Engineer: The target is a DUF4279 domain-containing protein from Actinomycetota.

Target sequence: MAVILSRASIRIMSRELRPDDISAALGVPPTEAFEAGSPVGGRSARVYEQSVWILESGISPDRPLVDHLTSLLARVQDESRLAALRKLSDQCEIDWICFLSHADGQGTVGFPADVLRRLAAVPAGLVLDLYDE

Starting binder: MSEAEKLLDEIEKSFEKPDSPEEVKKILKKLKKLLKKIDKLSIEELEKAADYAKFLQGYLFYEGNAYERAKHIYYKFKEKIKELKKQ

Backbone model:
Amino acid sequence: MAVILSRASIRIMSRELRPDDISAALGVPPTEAFEAGSPVGGRSARVYEQSVWILESGISPDRPLVDHLTSLLARVQDESRLAALRKLSDQCEIDWICFLSHADGQGTVGFPADVLRRLAAVPAGLVLDLYDE
Amino acid sequence: MSEAEKLLDEIEKSFEKPDSPEEVKKILKKLKKLLKKIDKLSIEELEKAADYAKFLQGYLFYEGNAYERAKHIYYKFKEKIKELKKQ
Repeated sequence: MAVILSRASIRIMSRELRPDDISAALGVPPTEAFEAGSPVGGRSARVYEQSVWILESGISPDRPLVDHLTSLLARVQDESRLAALRKLSDQCEIDWICFLSHADGQGTVGFPADVLRRLAAVPAGLVLDLYDE
Repeated sequence: MSEAEKLLDEIEKSFEKPDSPEEVKKILKKLKKLLKKIDKLSIEELEKAADYAKFLQGYLFYEGNAYERAKHIYYKFKEKIKELKKQ
């Protein structure tokens, strides 16, 4: 058994900034965004308590997790965007979100050393969400 | 009432209750049960299931990362809908 499907995203959450503020700071539009105070939708009376800005890798879920992360890194790794992310971290929580689905007990995911260094240059947490199919 | 109709009705009623991590987990479990029956669902039922999974994406729980799980389930229903509409 092995990892069947991988996805990755950058998630930026803020009680202070709107998603448009985050997009303007980075010069990158999100894949998906939710503004604080807007309705969650449907039949719920809840609102989003924080703005959420999400940029997905956009590559096939058949590709390994590292390919997703490499794709995201290519979009944010220039000096101006890294500086913007460091500035945003004063008012935002930034996370690398990694989703991995699998169907049976065992598998490995490896991170090359250079990928780890590049991820760490962004002031972000790393979240691994393991989903059993 | 079919088992699928019963599950959809139970999910609908769960959205009327106060939000909690326990209720989100129950909804996720019922959506997974619906996924096991995906070939037996009508397009209307698939649309409802997809809508419920979409609503769960709005519940941002730090533990368990319900957003990513709800998104995965949503994509499975949406892919099935696309498949049926190509016929």

Analyst: Every structure and outcome here is a model's prediction about the interface, and none is a laboratory measurement.

Engineer: The first trial is D19P/L60M/E68S/I73A. In the binder's loops, Asp19 forms a salt bridge with target Arg46 and Leu60 touches target Val52. On helix 4, Glu68 lies against the target's Ile97 and Phe99, and Ile73 grazes its Tyr131.

Analyst: The set is predicted to be tolerated, with no real gain, so the starting design remains the baseline. Met60 also reaches target Phe34 and Ser68 keeps target Phe99, while Pro19 and Ala73 make no lasting contact. Extra hydrophobic packing may offset the losses.

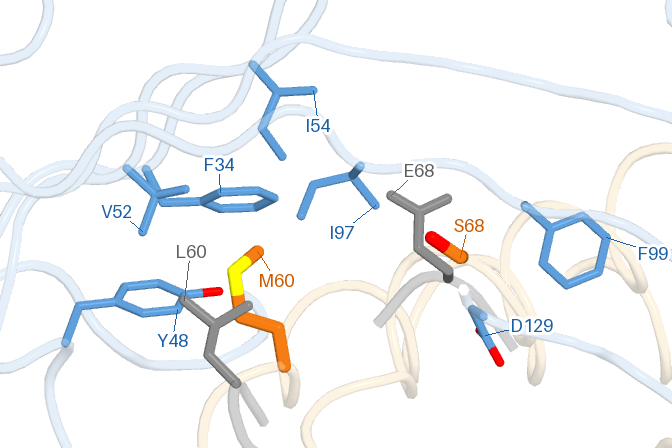
E68S and L60M near target Phe34, Val52 and Phe99, with old side chains gray, new ones orange and target residues blue. Each close-up shows one of several predicted models, with close polar atoms joined by dashes; the text follows the consensus of the predictions, so the two can differ.

Engineer: What about E12D/D19W/K32I/I73M? Besides Asp19 and Ile73, it replaces helix 1's Glu12, paired with target Arg43, and helix 2's Lys32, which touches target Tyr131 and hydrogen-bonds to the target backbone at Asp132.

Analyst: It ranks far lower, and the model cannot place the binder reliably. Isoleucine lacks lysine's hydrogen-bonding amine, which could matter, but no single mutation can be blamed.

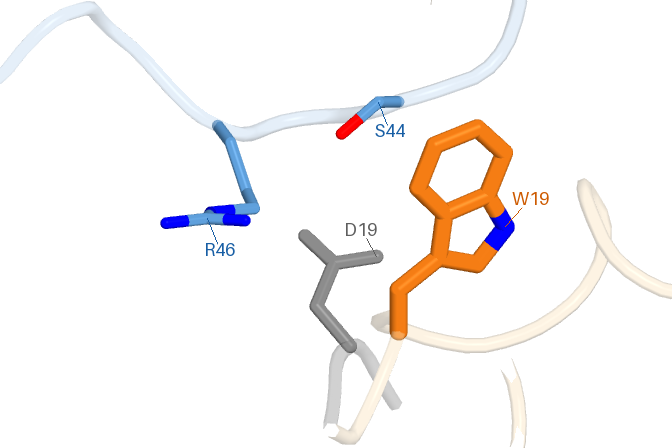
D19W overlaid on the baseline pose, beside target Ser44 and Arg46.

Engineer: Next is Q57E/Y62W/N65Y. Gln57, on helix 3, brushes target Glu32, while loop residues Tyr62 and Asn65 rest on the target's Met13 and Asp129.

Analyst: The ranking is essentially level, and the baseline stays. Glu57 sits near the like-charged target Glu32, and neither new aromatic finds a stable partner. The old contacts seem dispensable.

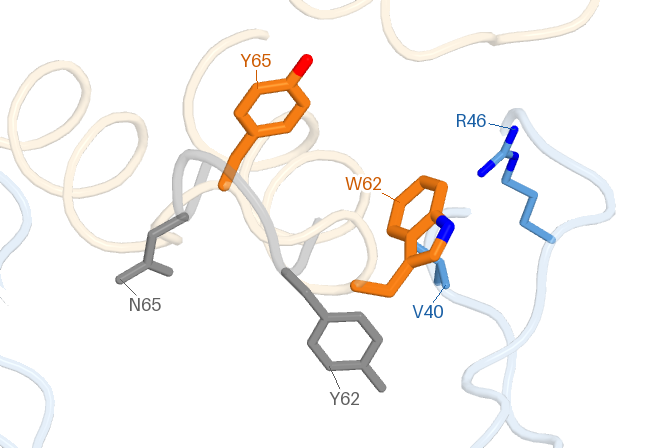
Y62W and N65Y with target Val40 and Arg46, the old binder overlaid on the new pose.

Engineer: D19V/K32H/K76F changes the binder's links to target Arg46 and Asp132, along with helix 4's Lys76, which pairs with target Glu133.

Analyst: The predicted effect is strongly negative, with no dependable binding mode. Both lysines face the target's acidic C-terminus, so losing their charges together is a plausible cause.

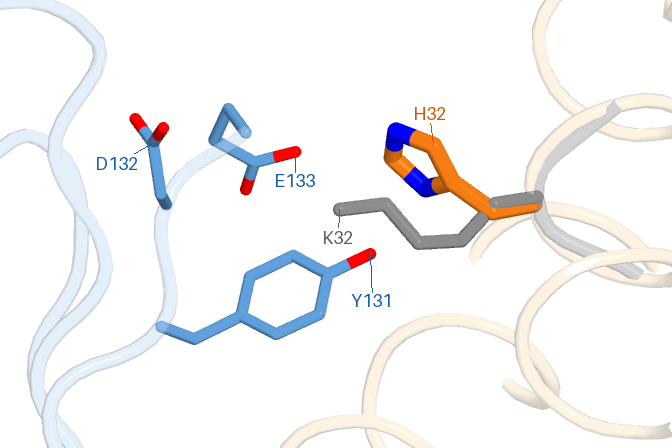
K32H overlaid on the baseline pose, beside target Tyr131, Asp132 and Glu133.

Engineer: And F61Y/R69A/I73K? Loop residue Phe61 has no consistent partner. Arg69, on helix 4, pairs with target Asp129 and lies on target Tyr131, which Ile73 skims.

Analyst: This is much inferior by the score, and the placement is uncertain. Alanine can supply neither arginine's charge nor its long packing surface, making that mutation a suspect, though it isn't isolated.

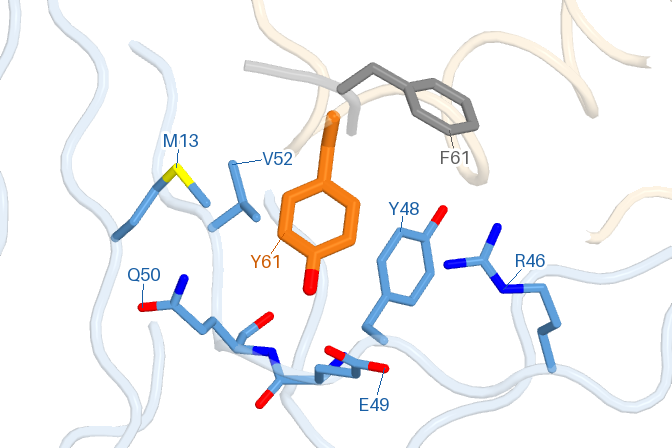
F61Y overlaid on the baseline pose, near target Met13, Tyr48 and Val52.

Engineer: Y67F/E68K/K76L is all on helix 4. Tyr67 hydrogen-bonds to the target's Glu32 and touches its Phe34 and Ile54. Glu68 covers target Ile97 and Phe99, and Lys76 pairs with target Glu133.

Analyst: It is predicted to be severely damaging, leaving no trustworthy complex. Phenylalanine lacks the hydroxyl, leucine lacks the charge, and position 68 reverses sign. Any of these could contribute.

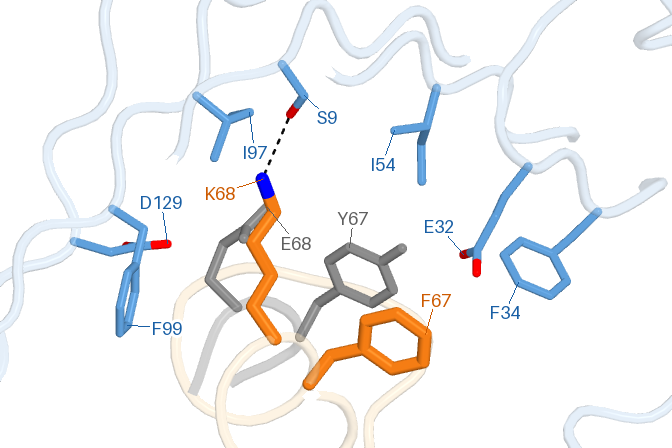
E68K and Y67F near target Glu32, Phe34, Ile54 and Phe99.

Engineer: How does D19M/K32L/Y62W/I73E fare? The old residues meet the target at Arg46, Asp132, Met13 and, lightly, Tyr131, respectively.

Analyst: Far below the baseline, without a credible pose. Other substitutions at 19 and 73 appear in tolerated sets, as does Trp62, so suspicion leans toward the loss of Lys32.

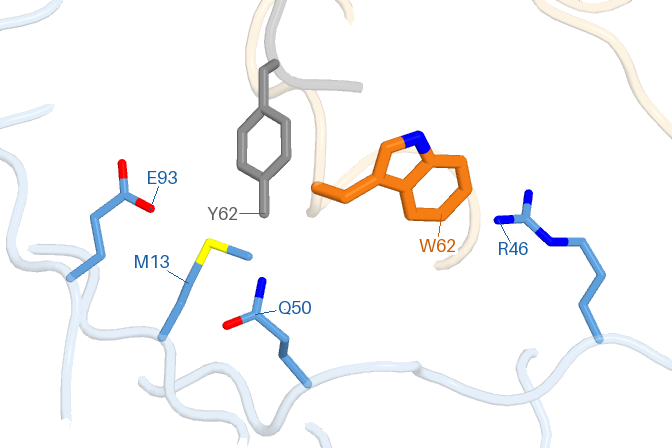
Y62W overlaid on the baseline pose, near target Met13, Arg46 and Gln50.

Engineer: Now S20T/P21D/Y59F/Y67R. Ser20, in a loop, and Pro21, starting helix 2, have no regular contacts. Loop residue Tyr59 leans on target Arg46, and Tyr67 meets target Glu32, Phe34 and Ile54.

Analyst: This is superior by the score and becomes the baseline. Arg67 forms salt bridges with target Glu32 and Glu56 while still touching target Ile54. Asp21 pairs with target Arg46, which Thr20 grazes, and Phe59 spreads over the target's Val40, Ser44 and Arg46. Better charge matching probably helps, although binder Lys54 loses its link to target Glu32.

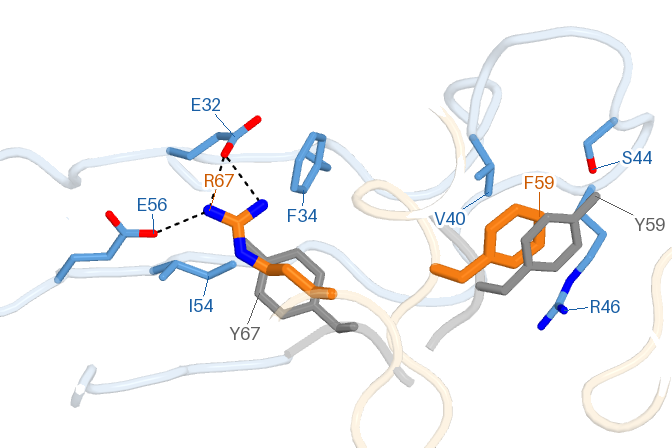
Y67R and Y59F near target Glu32, Val40, Arg46 and Glu56.

Engineer: Then comes F55E/F59M/H72Q. Helix 3's Phe55 touches target Gly42, and Phe59 covers the same target loop. Helix 4's His72 sits on the target's Leu5, Phe99 and Tyr131 and hydrogen-bonds to its Glu133.

Analyst: It ranks lower. Glu55 gains a salt bridge to target Arg43 and hydrogen bonds to that loop's backbone, and Met59 stays on target Val40. Gln72 keeps target Phe99 and Glu133 but loses Leu5 and Tyr131. The new polar bonds may not repay the loss of the rings.

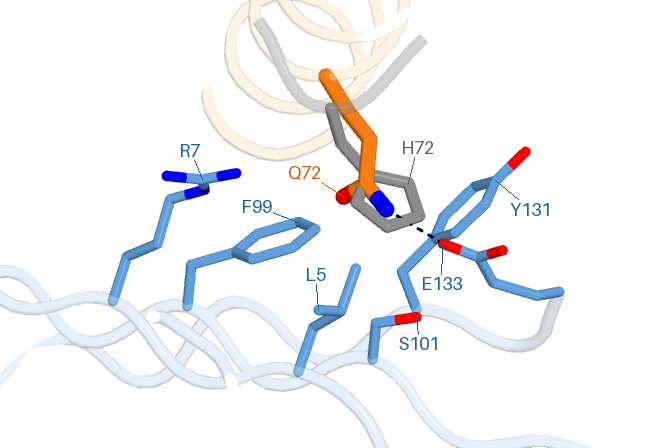
H72Q among target Leu5, Phe99, Tyr131 and Glu133.

Engineer: D19H/G64R/N65H lies entirely in binder loops. Asp19 now hydrogen-bonds to target Ser44 and touches target Arg46, Gly64 has no firm contact, and Asn65 skims target Ile97 and Asp129.

Analyst: The predicted effect is negative. Arg64 pairs with the target's Glu93 and Asp95 but approaches its positive Arg11. His65 touches target Asp129, and His19 bonds to target Arg46 through its backbone. Repulsion, or the lost link between binder Asp21 and target Arg46, may outweigh the gains.

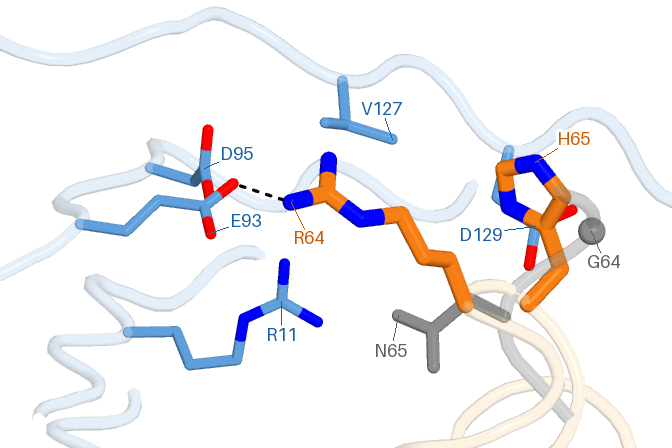
G64R and N65H near target Arg11, Glu93, Asp95 and Asp129, the old binder overlaid on the new pose.

Engineer: What of G58K/Y62M/E68D? Gly58, on helix 3, makes a backbone hydrogen bond to target Tyr48. Tyr62 now lacks a steady partner, and Glu68 touches target Phe99, close to the like-charged target Glu56.

Analyst: The set is predicted to be advantageous and is carried forward. Lys58 keeps the backbone bond and adds packing on target Val40, while Met62 makes no lasting contact. Asp68 stays on target Phe99. The added packing may help, as may a shorter acid near target Glu56.

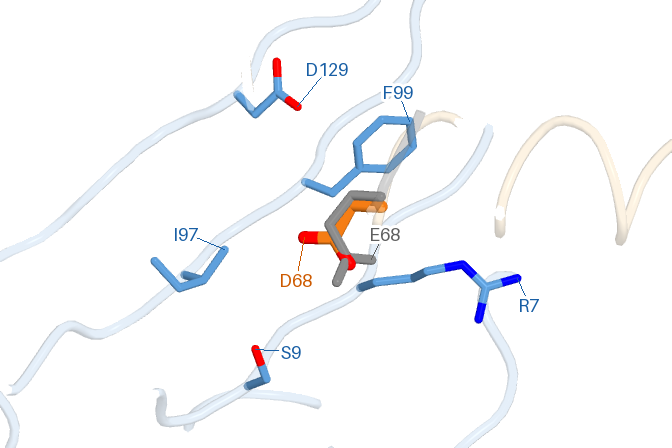
E68D near target Arg7, Ile97 and Phe99.

Engineer: D21S/R67Q/K71Y replaces Asp21, paired with target Arg46, and Arg67, paired with target Glu32 and Glu56. Helix 4's Lys71 also pairs with target Glu56, though it lies near the positive target Arg7.

Analyst: The ranking falls sharply. Ser21 loses contact, Gln67 only brushes target Arg11 and Ile97, and Tyr71 lies on target Arg7. Leaving the target's acidic pair without these partners is a likely cost.

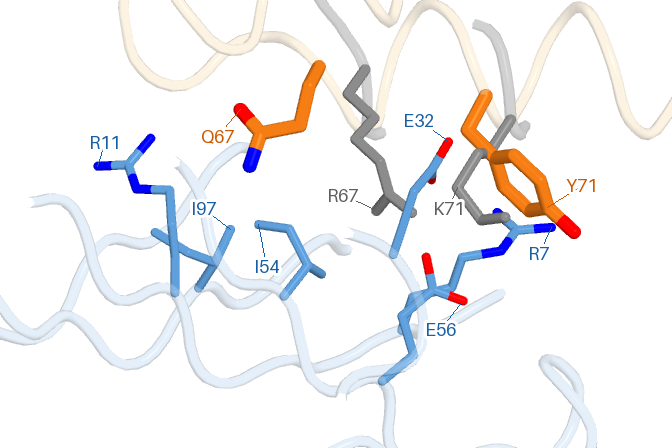
R67Q and K71Y near target Arg7, Glu32 and Glu56.

Engineer: And E16W/D19Y/R67E? Helix 1's Glu16 pairs with target Arg43, Asp19 hydrogen-bonds to target Ser44 and Ala45, and Arg67 bridges the target's acidic pair.

Analyst: By the score, it is far inferior. Trp16 and Tyr19 lie against target Arg43 and Arg46, respectively, while Glu67 hardly reaches target Ile54. An acid probably suits that acidic patch poorly, and aromatic packing may not replace the lost polar bonds.

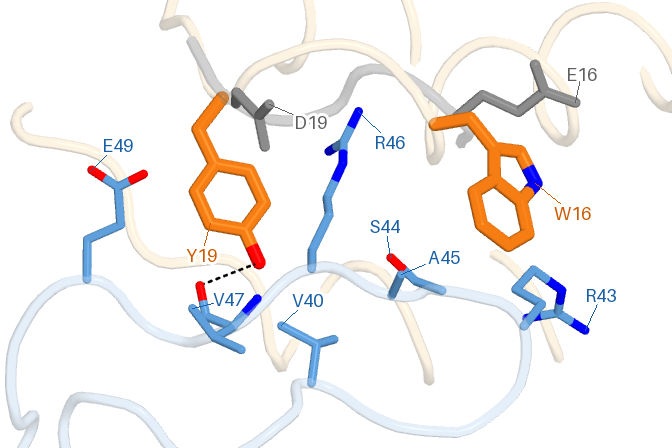
D19Y and E16W near target Arg43, Ser44 and Arg46, the old binder overlaid on the new pose.

Engineer: Consider K32Q/K71E/I73K. Lys32 bonds to the target backbone at Asp132, Lys71 sits between target Arg7 and Glu56, and Ile73 grazes target Tyr131.

Analyst: The prediction is that it is heavily damaging. Gln32 hydrogen-bonds to target Tyr131 instead, and Lys73 only skims that ring. Glu71 turns attraction to target Glu56 into likely repulsion, which may compound the loss of Lys32.

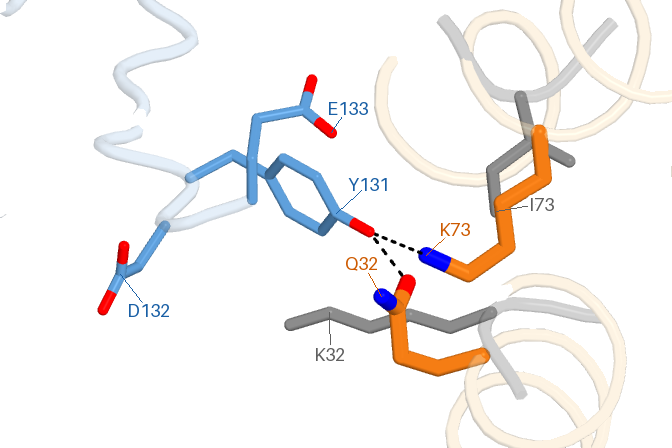
K32Q and I73K beside target Tyr131, Asp132 and Glu133.

Engineer: Next, E63A/N65Y/Y75D. Loop residue Glu63 has no stable partner, Asn65 brushes target Ile97 and Asp129, and helix 4's Tyr75 rests on target Leu5 and Pro61.

Analyst: It ranks higher and takes over as the baseline. Asp75 forms a salt bridge with target Arg7, Ala63 stays clear, and Tyr65 grazes target Arg11 and Asp129. The new charge pair is a plausible reason, though binder Glu12 and Phe15 also gain contact with target Arg43.

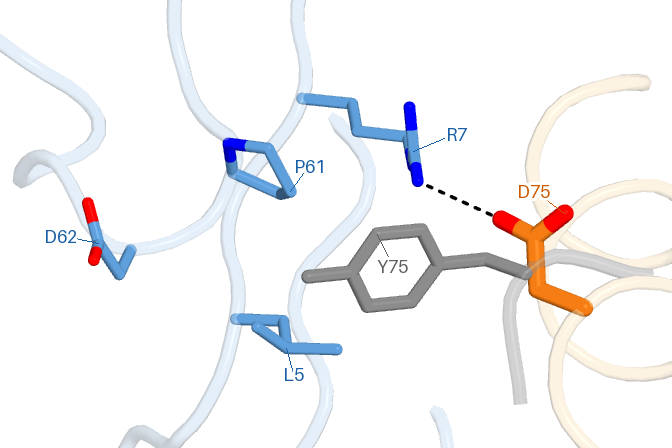
Y75D near target Leu5, Arg7 and Pro61.

Engineer: What happens with E12A/F61W/K76M? Glu12 pairs with target Arg43, Phe61 now nestles against target Phe34, Tyr48 and Val52, and Lys76 pairs with target Glu133.

Analyst: The predicted effect is large and negative. Ala12 loses contact, Trp61 retains only target Tyr48, and Met76 scarcely touches target Glu133. Lost salt bridges and an oversized ring could both contribute.

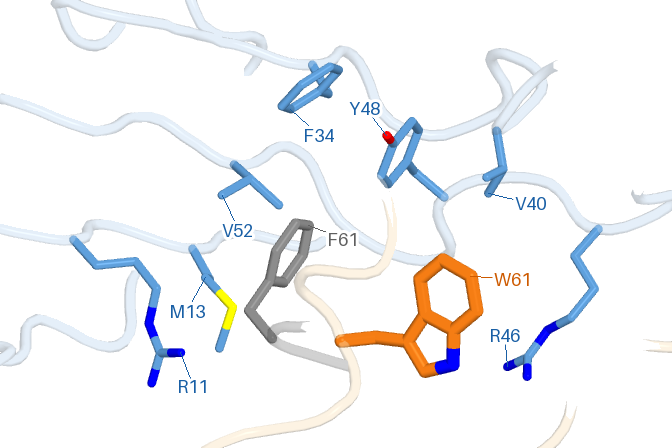
F61W near target Phe34, Tyr48 and Val52.

Engineer: Which design is best overall?

Analyst: The one combining S20T/P21D/Y59F/Y67R, G58K/Y62M/E68D and E63A/N65Y/Y75D. It ranks far above the start, with a confidently predicted interface.

Final binder: MSEAEKLLDEIEKSFEKPDTDEEVKKILKKLKKLLKKIDKLSIEELEKAADYAKFLQKFLFMAGYARDRAKHIYDKFKEKIKELKKQ

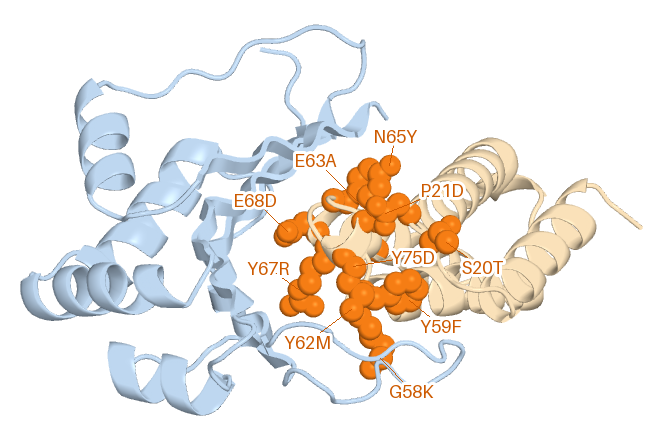
The final complex, with the target pale blue, the binder pale orange and side chains that differ from the start as orange spheres.

Engineer: So what does this target want from a binder?

Analyst: The predictions favor matched charges around hydrophobic packing, though mutations always come in groups, so individual roles are inferred. Along the target's strands, binder Arg67 meets Glu32 and Glu56, Arg69 meets Asp129, and Asp75 meets Arg7. Binder His72 lays its ring on target Leu5, Phe99 and Tyr131, and the short Asp68 also touches target Phe99. At the target's C-terminus, lysines are favored at binder positions 32 and 76, since every set replacing either ranks far lower.

The target loop carrying Arg43 and Arg46 suits acids, such as binder Glu12, Asp19 and Asp51, although Asp19 can be spared in one set. Binder Phe55, Lys58 and Phe59 cover target Val40, and binder Phe61 fits against target Phe34, Tyr48 and Val52. Binder positions 62 and 65 look permissive.

The predictions argue against removing those lysines, placing acids at binder positions 67 or 71, enlarging binder Phe61, or trading well-packed rings for polar contacts.